# Fitting a nanobody to a TetR family regulator

The target is a TetR family transcriptional regulator from Actinomycetes. Its site is mostly helical and presents acidic, basic and uncharged side chains.

Target sequence: MRREELLDAAEDLLCDQGSQALTLAAVAERAGCSKGGLLYHFSSKEALIKGMVERLIEDFDQLIAAQGHDTYTKNYLAATFAAVQSGRLRRWAVVTGASGNLYLLAPLRVAMARWHREGLGSEPDPAAAQIVRLACEGLWDVATHDPDLYDDDHYAELKRRLLDLLPA

Starting nanobody: QVQLVETGGGLVQPGGSLKLSCAASGSISDFPIVGWYRQAPGKQRELVATMLRKYPIFSEDSVKGRFTISRDNAKNTVYLQMNSLKPEDTAVYYCNAKNVSGGTLNYWGQGTQVTVSS

Folding the sequences together gives this model.
Amino acid sequence: MRREELLDAAEDLLCDQGSQALTLAAVAERAGCSKGGLLYHFSSKEALIKGMVERLIEDFDQLIAAQGHDTYTKNYLAATFAAVQSGRLRRWAVVTGASGNLYLLAPLRVAMARWHREGLGSEPDPAAAQIVRLACEGLWDVATHDPDLYDDDHYAELKRRLLDLLPA
Amino acid sequence: QVQLVETGGGLVQPGGSLKLSCAASGSISDFPIVGWYRQAPGKQRELVATMLRKYPIFSEDSVKGRFTISRDNAKNTVYLQMNSLKPEDTAVYYCNAKNVSGGTLNYWGQGTQVTVSS
Repeated sequence: MRREELLDAAEDLLCDQGSQALTLAAVAERAGCSKGGLLYHFSSKEALIKGMVERLIEDFDQLIAAQGHDTYTKNYLAATFAAVQSGRLRRWAVVTGASGNLYLLAPLRVAMARWHREGLGSEPDPAAAQIVRLACEGLWDVATHDPDLYDDDHYAELKRRLLDLLPA
Repeated sequence: QVQLVETGGGLVQPGGSLKLSCAASGSISDFPIVGWYRQAPGKQRELVATMLRKYPIFSEDSVKGRFTISRDNAKNTVYLQMNSLKPEDTAVYYCNAKNVSGGTLNYWGQGTQVTVSS
């Protein structure tokens, strides 16, 4: 039982009880392991938060890869809406909000720059791709601060309109 | 190299249920993304349901509320519980496992036939 299960316990604890509840002892108890077992994987609360941030970044890359469209930007668009509509955005907001240290968010800044630049020169219309990616970044920000601002019909229309900006 | 083998298909009456299993020859926990696809005669293969880690992230509209994807990493198995089956669910069902970290791994099973007929 290991790193993955500890990260799951930490995310669940944050979502259920807020950042004040996040302690190594509470995570170990929730995961059903000793504090020593947790410390083998995470030497501090900061290491645990960094691990959660890194996993969210990896999970978004996996989600993009799962979409199956013919361009990176179409996959990025579809992954953004899948994440927003599946409730994973709340977990993202809670994890990033638990970071009180700029160094804990550095991997996210690096990932955001990568997502913005990934394969842009290979897109059929690089300018349209850049616009769609910027809109998705804006949607992440809006949905993080006000997750109930749009209903499913509004999300479906936004996705359709953004997809229409990209070549077929 | 990982092999995926689907079982649990067969002939069932409309309204019936089946549970498909996908056994992996290696550790399924190495694949954050697992999914089920289906291909009906004369049609293109379509995505049915996907999980990212422990979270279901997609279900095709025509199967929502009827099909449930799950995984058991300890048993190296992915499942598809199919309830309230309809004739239009008739297809070959394929298991898929993906990991794109450090290089893309993408494996498919051979498929299992599901036939729903009265």

Every structure and binding outcome here is computed, and nothing has been measured. Each step changes the template, the best nanobody so far. Changed residues belong to the binder and their contact partners to the target. Numbering is sequential, not an antibody scheme.

## 1. I33Y+S101H

Problem: I33 in CDR1 rests against target Q62 and A66, and S101 in CDR3 hydrogen-bonds to E58 and Q62. Does I33Y+S101H retain, exceed or fall short of the template's predicted binding?

Solution: It falls far short, and no reliable pose emerges. Either ring may crowd the helix, but their effects cannot be separated.

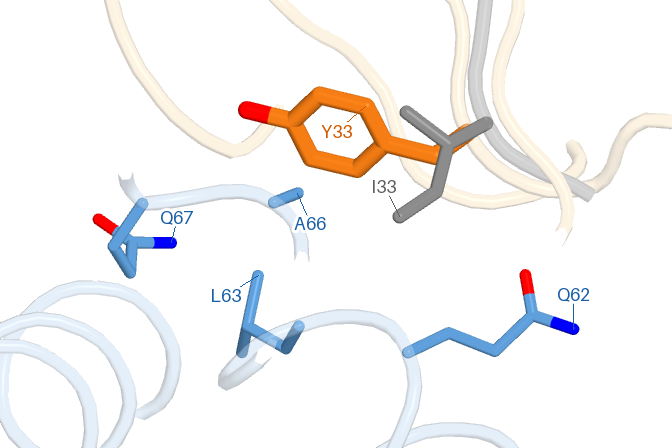
I33Y near target Q62, L63, A66 and Q67, with the old side chain gray, the new one orange and target residues blue. Dashes in these pictures mark polar contacts in a single prediction; the text goes by what most predictions agree on, which may be fewer bonds.

## 2. V100I

Problem: V100 in CDR3 touches target Q62 and A65, and its backbone hydrogen-bonds to Q62. How would you describe the impact of V100I on predicted binding?

Solution: Negligible, most likely, so the template stays. Isoleucine keeps those contacts and reaches D61, apparently to little benefit.

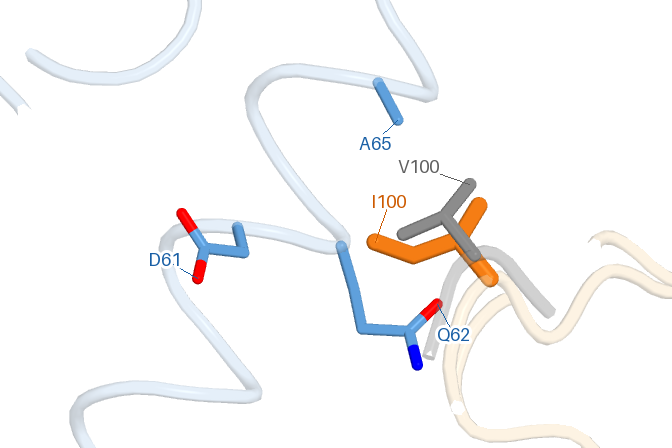
V100I beside target D61, Q62 and A65.

## 3. V100Q

Problem: In the model, does V100Q, at the same contact with target Q62 and A65, tighten or loosen the complex?

Solution: It loosens the modelled complex, leaving the pose uncertain. This spot may prefer a branched, nonpolar side chain to a flexible amide.

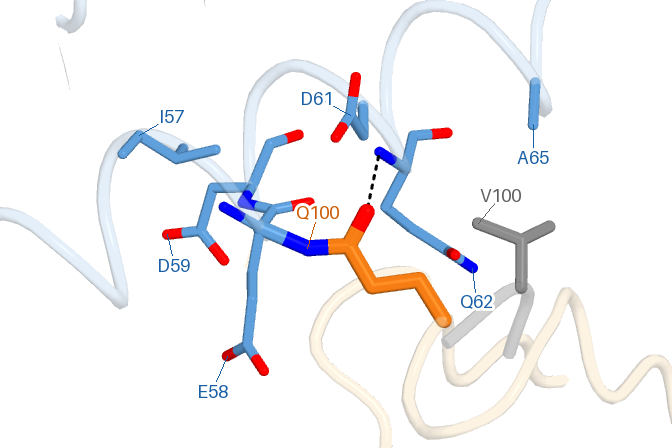
V100Q near target D61, Q62 and A65.

## 4. N99A

Problem: N99 in CDR3 hydrogen-bonds to target Q62. Determine whether N99A retains, exceeds or falls short of the template's predicted binding.

Solution: It falls short. Alanine only grazes Q62, and binder V100 and S101 also lose their hydrogen bonds to the target, suggesting that asparagine positions the loop.

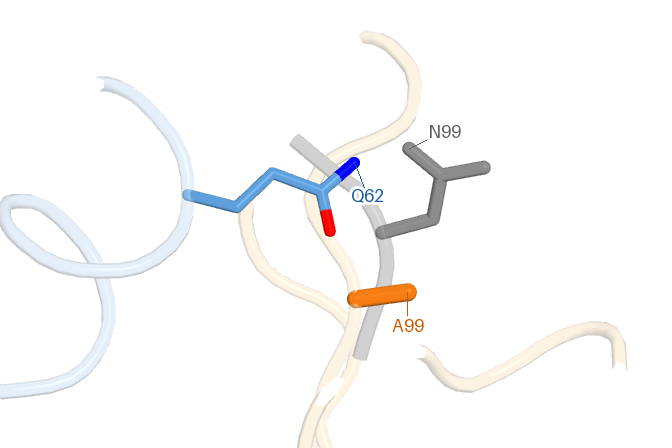
N99A beside target Q62.

## 5. I33S

Problem: I33 lies against target Q62 and A66. What impact does I33S have on predicted binding?

Solution: Negative, most likely. Serine scarcely reaches A66. Binder K98 gains a hydrogen bond to the target's A65 backbone, but the lost nonpolar packing probably matters more.

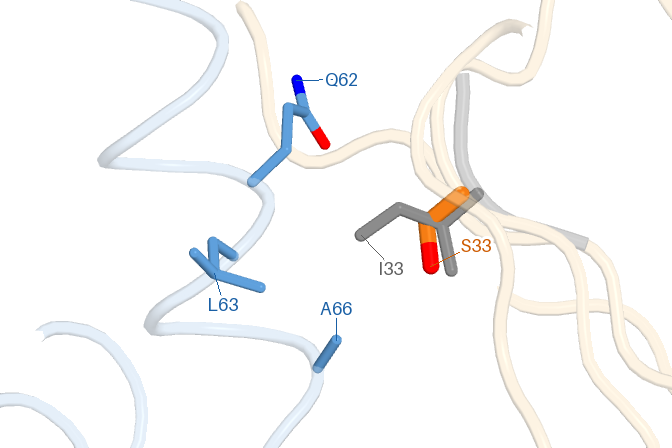
I33S beside target Q62, L63 and A66.

## 6. L52R+K54R

Problem: In CDR2, L52 touches target D59, while K54 touches D8 and forms a salt bridge with D12. Does L52R+K54R tighten or loosen the modelled complex?

Solution: It loosens it greatly, with no dependable pose predicted. Adding arginines near acidic residues is apparently not enough, though this step alone cannot assign blame.

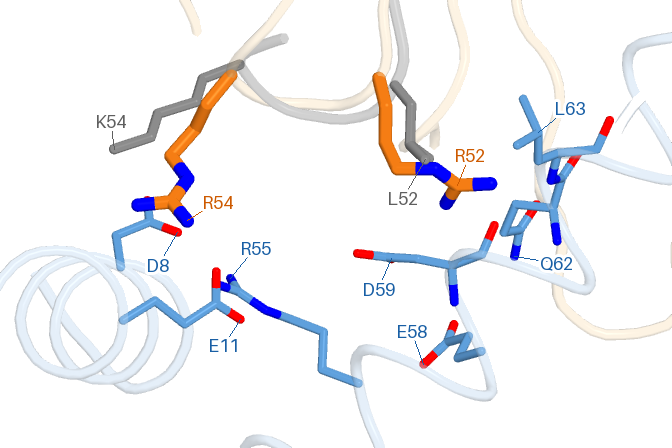
L52R+K54R laid onto the template's pose, near target D8, E11 and D59.

## 7. K54R

Problem: K54 contacts target D8 and D12. Does K54R alone retain, exceed or fall short of the template's predicted binding?

Solution: It far exceeds it and becomes the template. Arginine keeps both contacts and adds a salt bridge to E11, while binder L52 gains contact with target W92. The broad guanidinium group probably suits this acidic cluster, despite target R91 nearby. This implicates L52R in step 6.

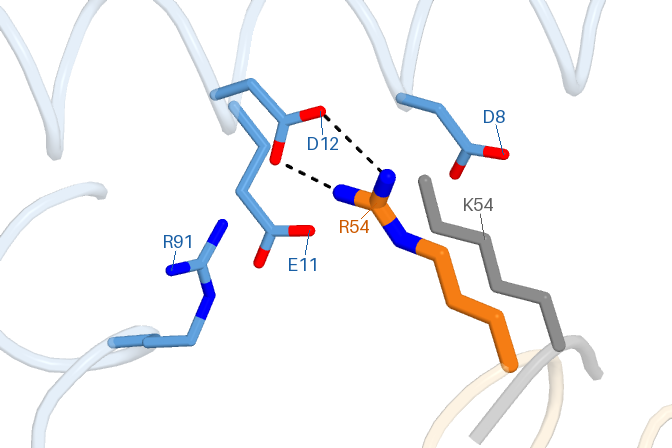
K54R among target D8, E11, D12 and R91.

## 8. S29D+Y55L

Problem: S29 in CDR1 grazes target R2, and Y55 in CDR2 now hydrogen-bonds to R88 and R91. How would you describe the impact of S29D+Y55L on predicted binding?

Solution: Negative, most likely. D29 forms a salt bridge with R2 and touches E4. L55 meets S86 and R88 but lacks tyrosine's hydrogen bonds, a loss that may outweigh the new bridge.

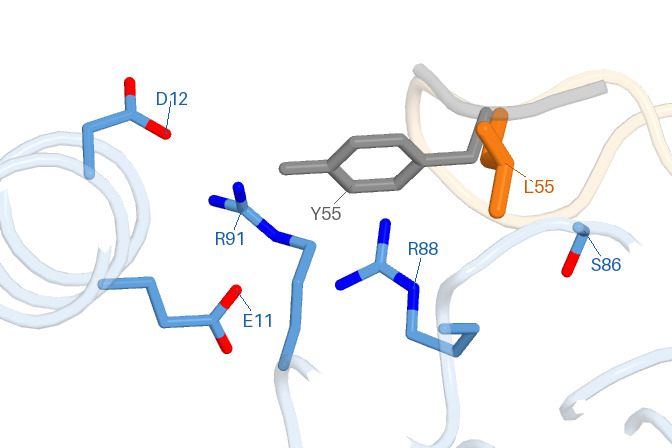
Y55L near target S86, R88 and R91.

## 9. S101Y

Problem: S101 hydrogen-bonds to target E58 and Q62. Does S101Y tighten or loosen the modelled complex?

Solution: Neither; predicted binding is about the same, and the template stays. Tyrosine lies against E58 and D61, so packing may compensate for the lost hydrogen bonds.

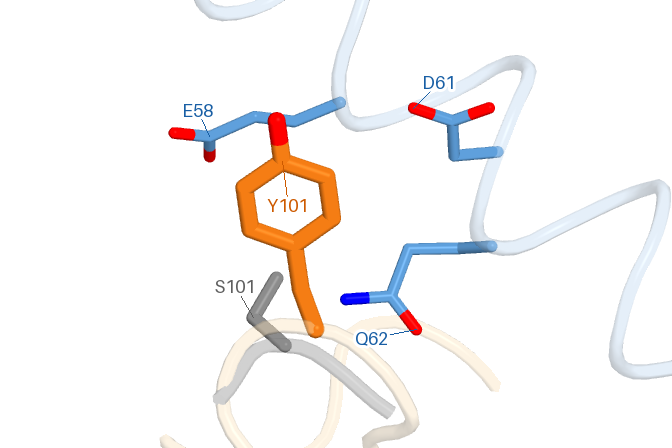
S101Y beside target E58, D61 and Q62.

## 10. D30N+P32W

Problem: In CDR1, D30 has no stable partner and P32 rests on target Q62. Determine whether D30N+P32W retains, exceeds or falls short of the template's predicted binding.

Solution: It falls short. N30 hydrogen-bonds to E4, but W32 hardly meets Q62. Elsewhere the binder gains contact with L63 and backbone bonds to Q62, while losing contacts with A66, W92 and E11. Replacing rigid proline with a bulky ring may reshape the loop, though neither change is isolated.

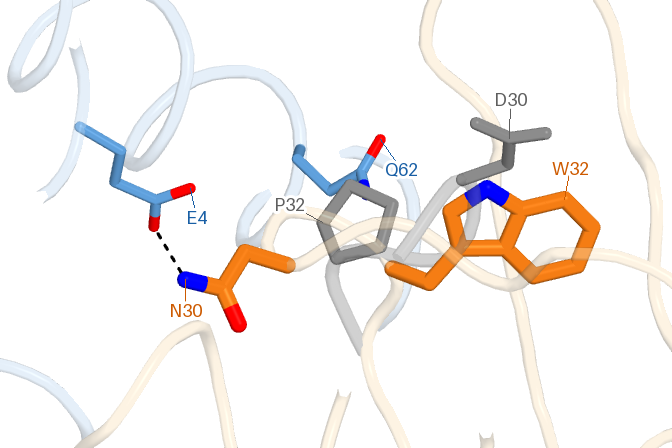
D30N+P32W near target E4 and Q62, with the template laid onto the new pose.

## 11. R53E+R54N

Problem: In CDR2, R53 forms salt bridges with target E4, E58 and D59, and R54 with E11 and D12. What impact does R53E+R54N have on predicted binding?

Solution: Strongly negative, most likely, with no credible pose. Removing two positive charges and adding a negative one probably turns attraction into repulsion.

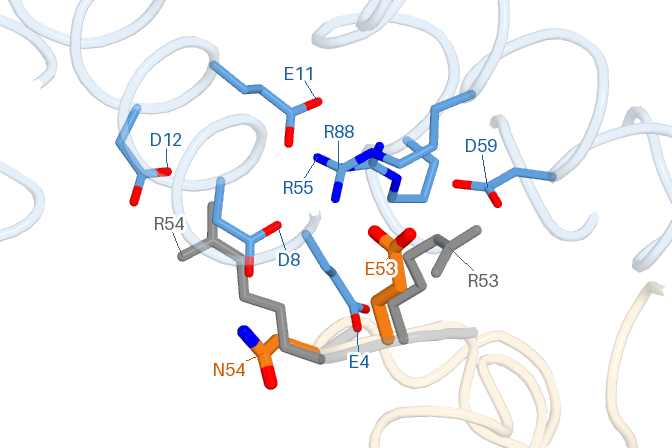
R53E+R54N laid onto the template's pose, near target E4, E11, D12 and D59.

## 12. L52H+Y55W

Problem: L52 touches target D59 and W92, and Y55 hydrogen-bonds to R88 and R91. In the model, does L52H+Y55W tighten or loosen the complex?

Solution: It greatly loosens the modelled complex, and the pose shifts. H52 hydrogen-bonds to Q62, while W55 bonds to the D59 backbone and meets F60, L63, A83, S86 and R88. Binder R54 takes over the E4 salt bridge from R53 and nears the like-charged target R55. The new packing may come at the cost of CDR2's placement.

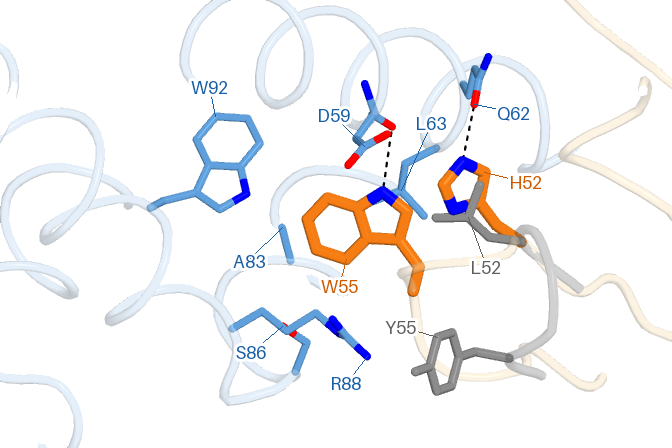
L52H+Y55W near target D59, Q62, L63 and R88, with the template laid onto the new pose.

## 13. D30E+Y55R

Problem: D30 lacks a stable partner, while Y55 bonds to target R88 and R91. Does D30E+Y55R retain, exceed or fall short of the template's predicted binding?

Solution: It falls short. E30 finds no partner either, and the new arginine sits against target R91, where repulsion is plausible. Binder L52 trades W92 for R88, and R54 loses its E11 bridge.

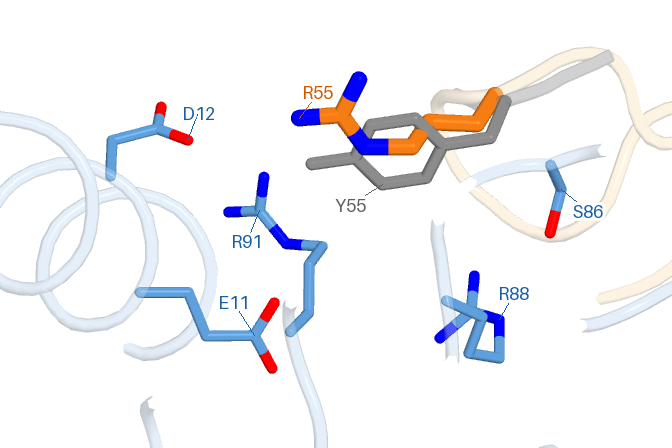
Y55R near target S86, R88 and R91.

## 14. N99Q

Problem: The amide of N99 hydrogen-bonds to target Q62. How would you describe the impact of N99Q on predicted binding?

Solution: Negative, most likely. Glutamine makes no lasting contact, and binder V100 and S101 lose their hydrogen bonds, as in step 4. The loop seems to need an amide at asparagine's length.

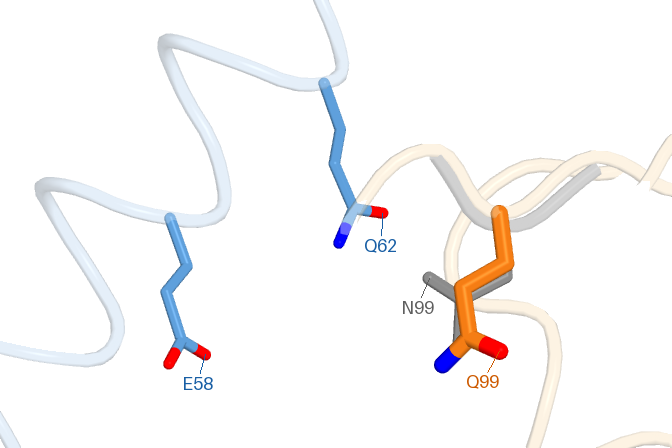
N99Q near target E58 and Q62.

## 15. K98L+V100I

Problem: In CDR3, K98 only brushes target Q62 and A66, while V100 lies against Q62 and A65. Does K98L+V100I tighten or loosen the modelled complex?

Solution: It greatly tightens the modelled complex and becomes the template. L98 settles on A65 and A66, and I100 adds D61. Binder I33 reaches L63 and framework Y37 hydrogen-bonds to the A66 backbone, although R54 loses its E11 bridge. Leucine plausibly suits the nonpolar alanines better than lysine does. V100I was neutral on the earlier template, which points to K98L, but the two may cooperate.

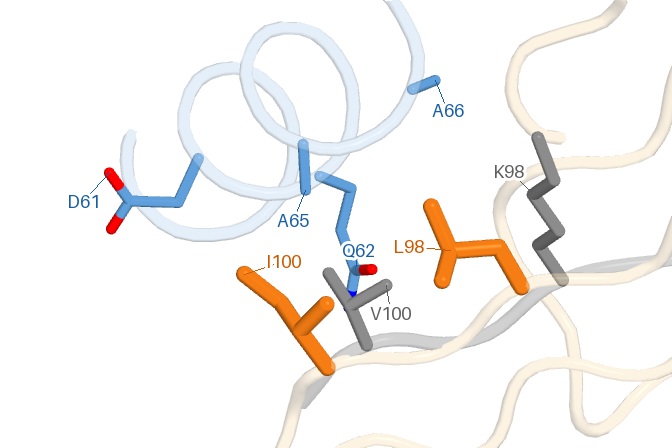
K98L+V100I beside target D61, Q62, A65 and A66.

## 16. I33Y+R53E

Problem: I33 touches target Q62, L63 and A66, and R53 forms salt bridges with E4 and D59. Determine whether I33Y+R53E retains, exceeds or falls short of the template's predicted binding.

Solution: It falls far short, without a reliable pose. Crowding by tyrosine and repulsion of glutamate are both plausible, but neither change is tested alone.

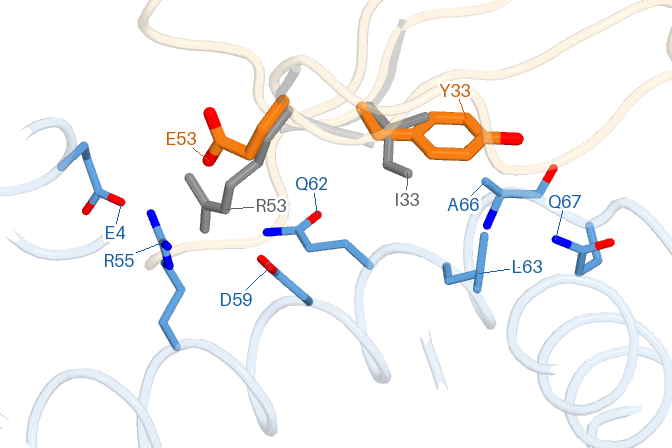
I33Y+R53E laid onto the template's pose, near target E4, D59, Q62 and A66.

## What the target wants

The best design carries K54R+K98L+V100I and is predicted to bind far better than the start, with a confidently modelled interface.

Final nanobody: QVQLVETGGGLVQPGGSLKLSCAASGSISDFPIVGWYRQAPGKQRELVATMLRRYPIFSEDSVKGRFTISRDNAKNTVYLQMNSLKPEDTAVYYCNALNISGGTLNYWGQGTQVTVSS

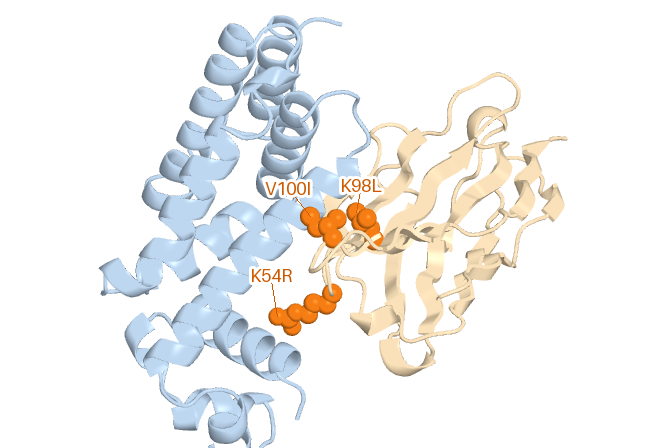
The final complex, with the target pale blue, the binder pale orange and side chains that differ from the start as orange spheres.

In CDR2, the predictions favor arginines at 53 and 54, facing target E4, D59, D8 and D12, flanked by leucine at 52 and tyrosine at 55. Along the target helix from D61 to A66, they favor branched, nonpolar side chains at binder positions 33, 98 and 100, with N99 hydrogen-bonding to target Q62. Binder position 100 accepts valine or isoleucine, and 101 serine or tyrosine.

They disfavor polar replacements at 33 and 100, and a shorter or longer side chain at 99. Paired changes also argue, less directly, against glutamate at 53, arginine at 52, large rings at 32 or 33, and replacing Y55. Extra contacts alone do not ensure better predicted binding, especially when they displace existing ones.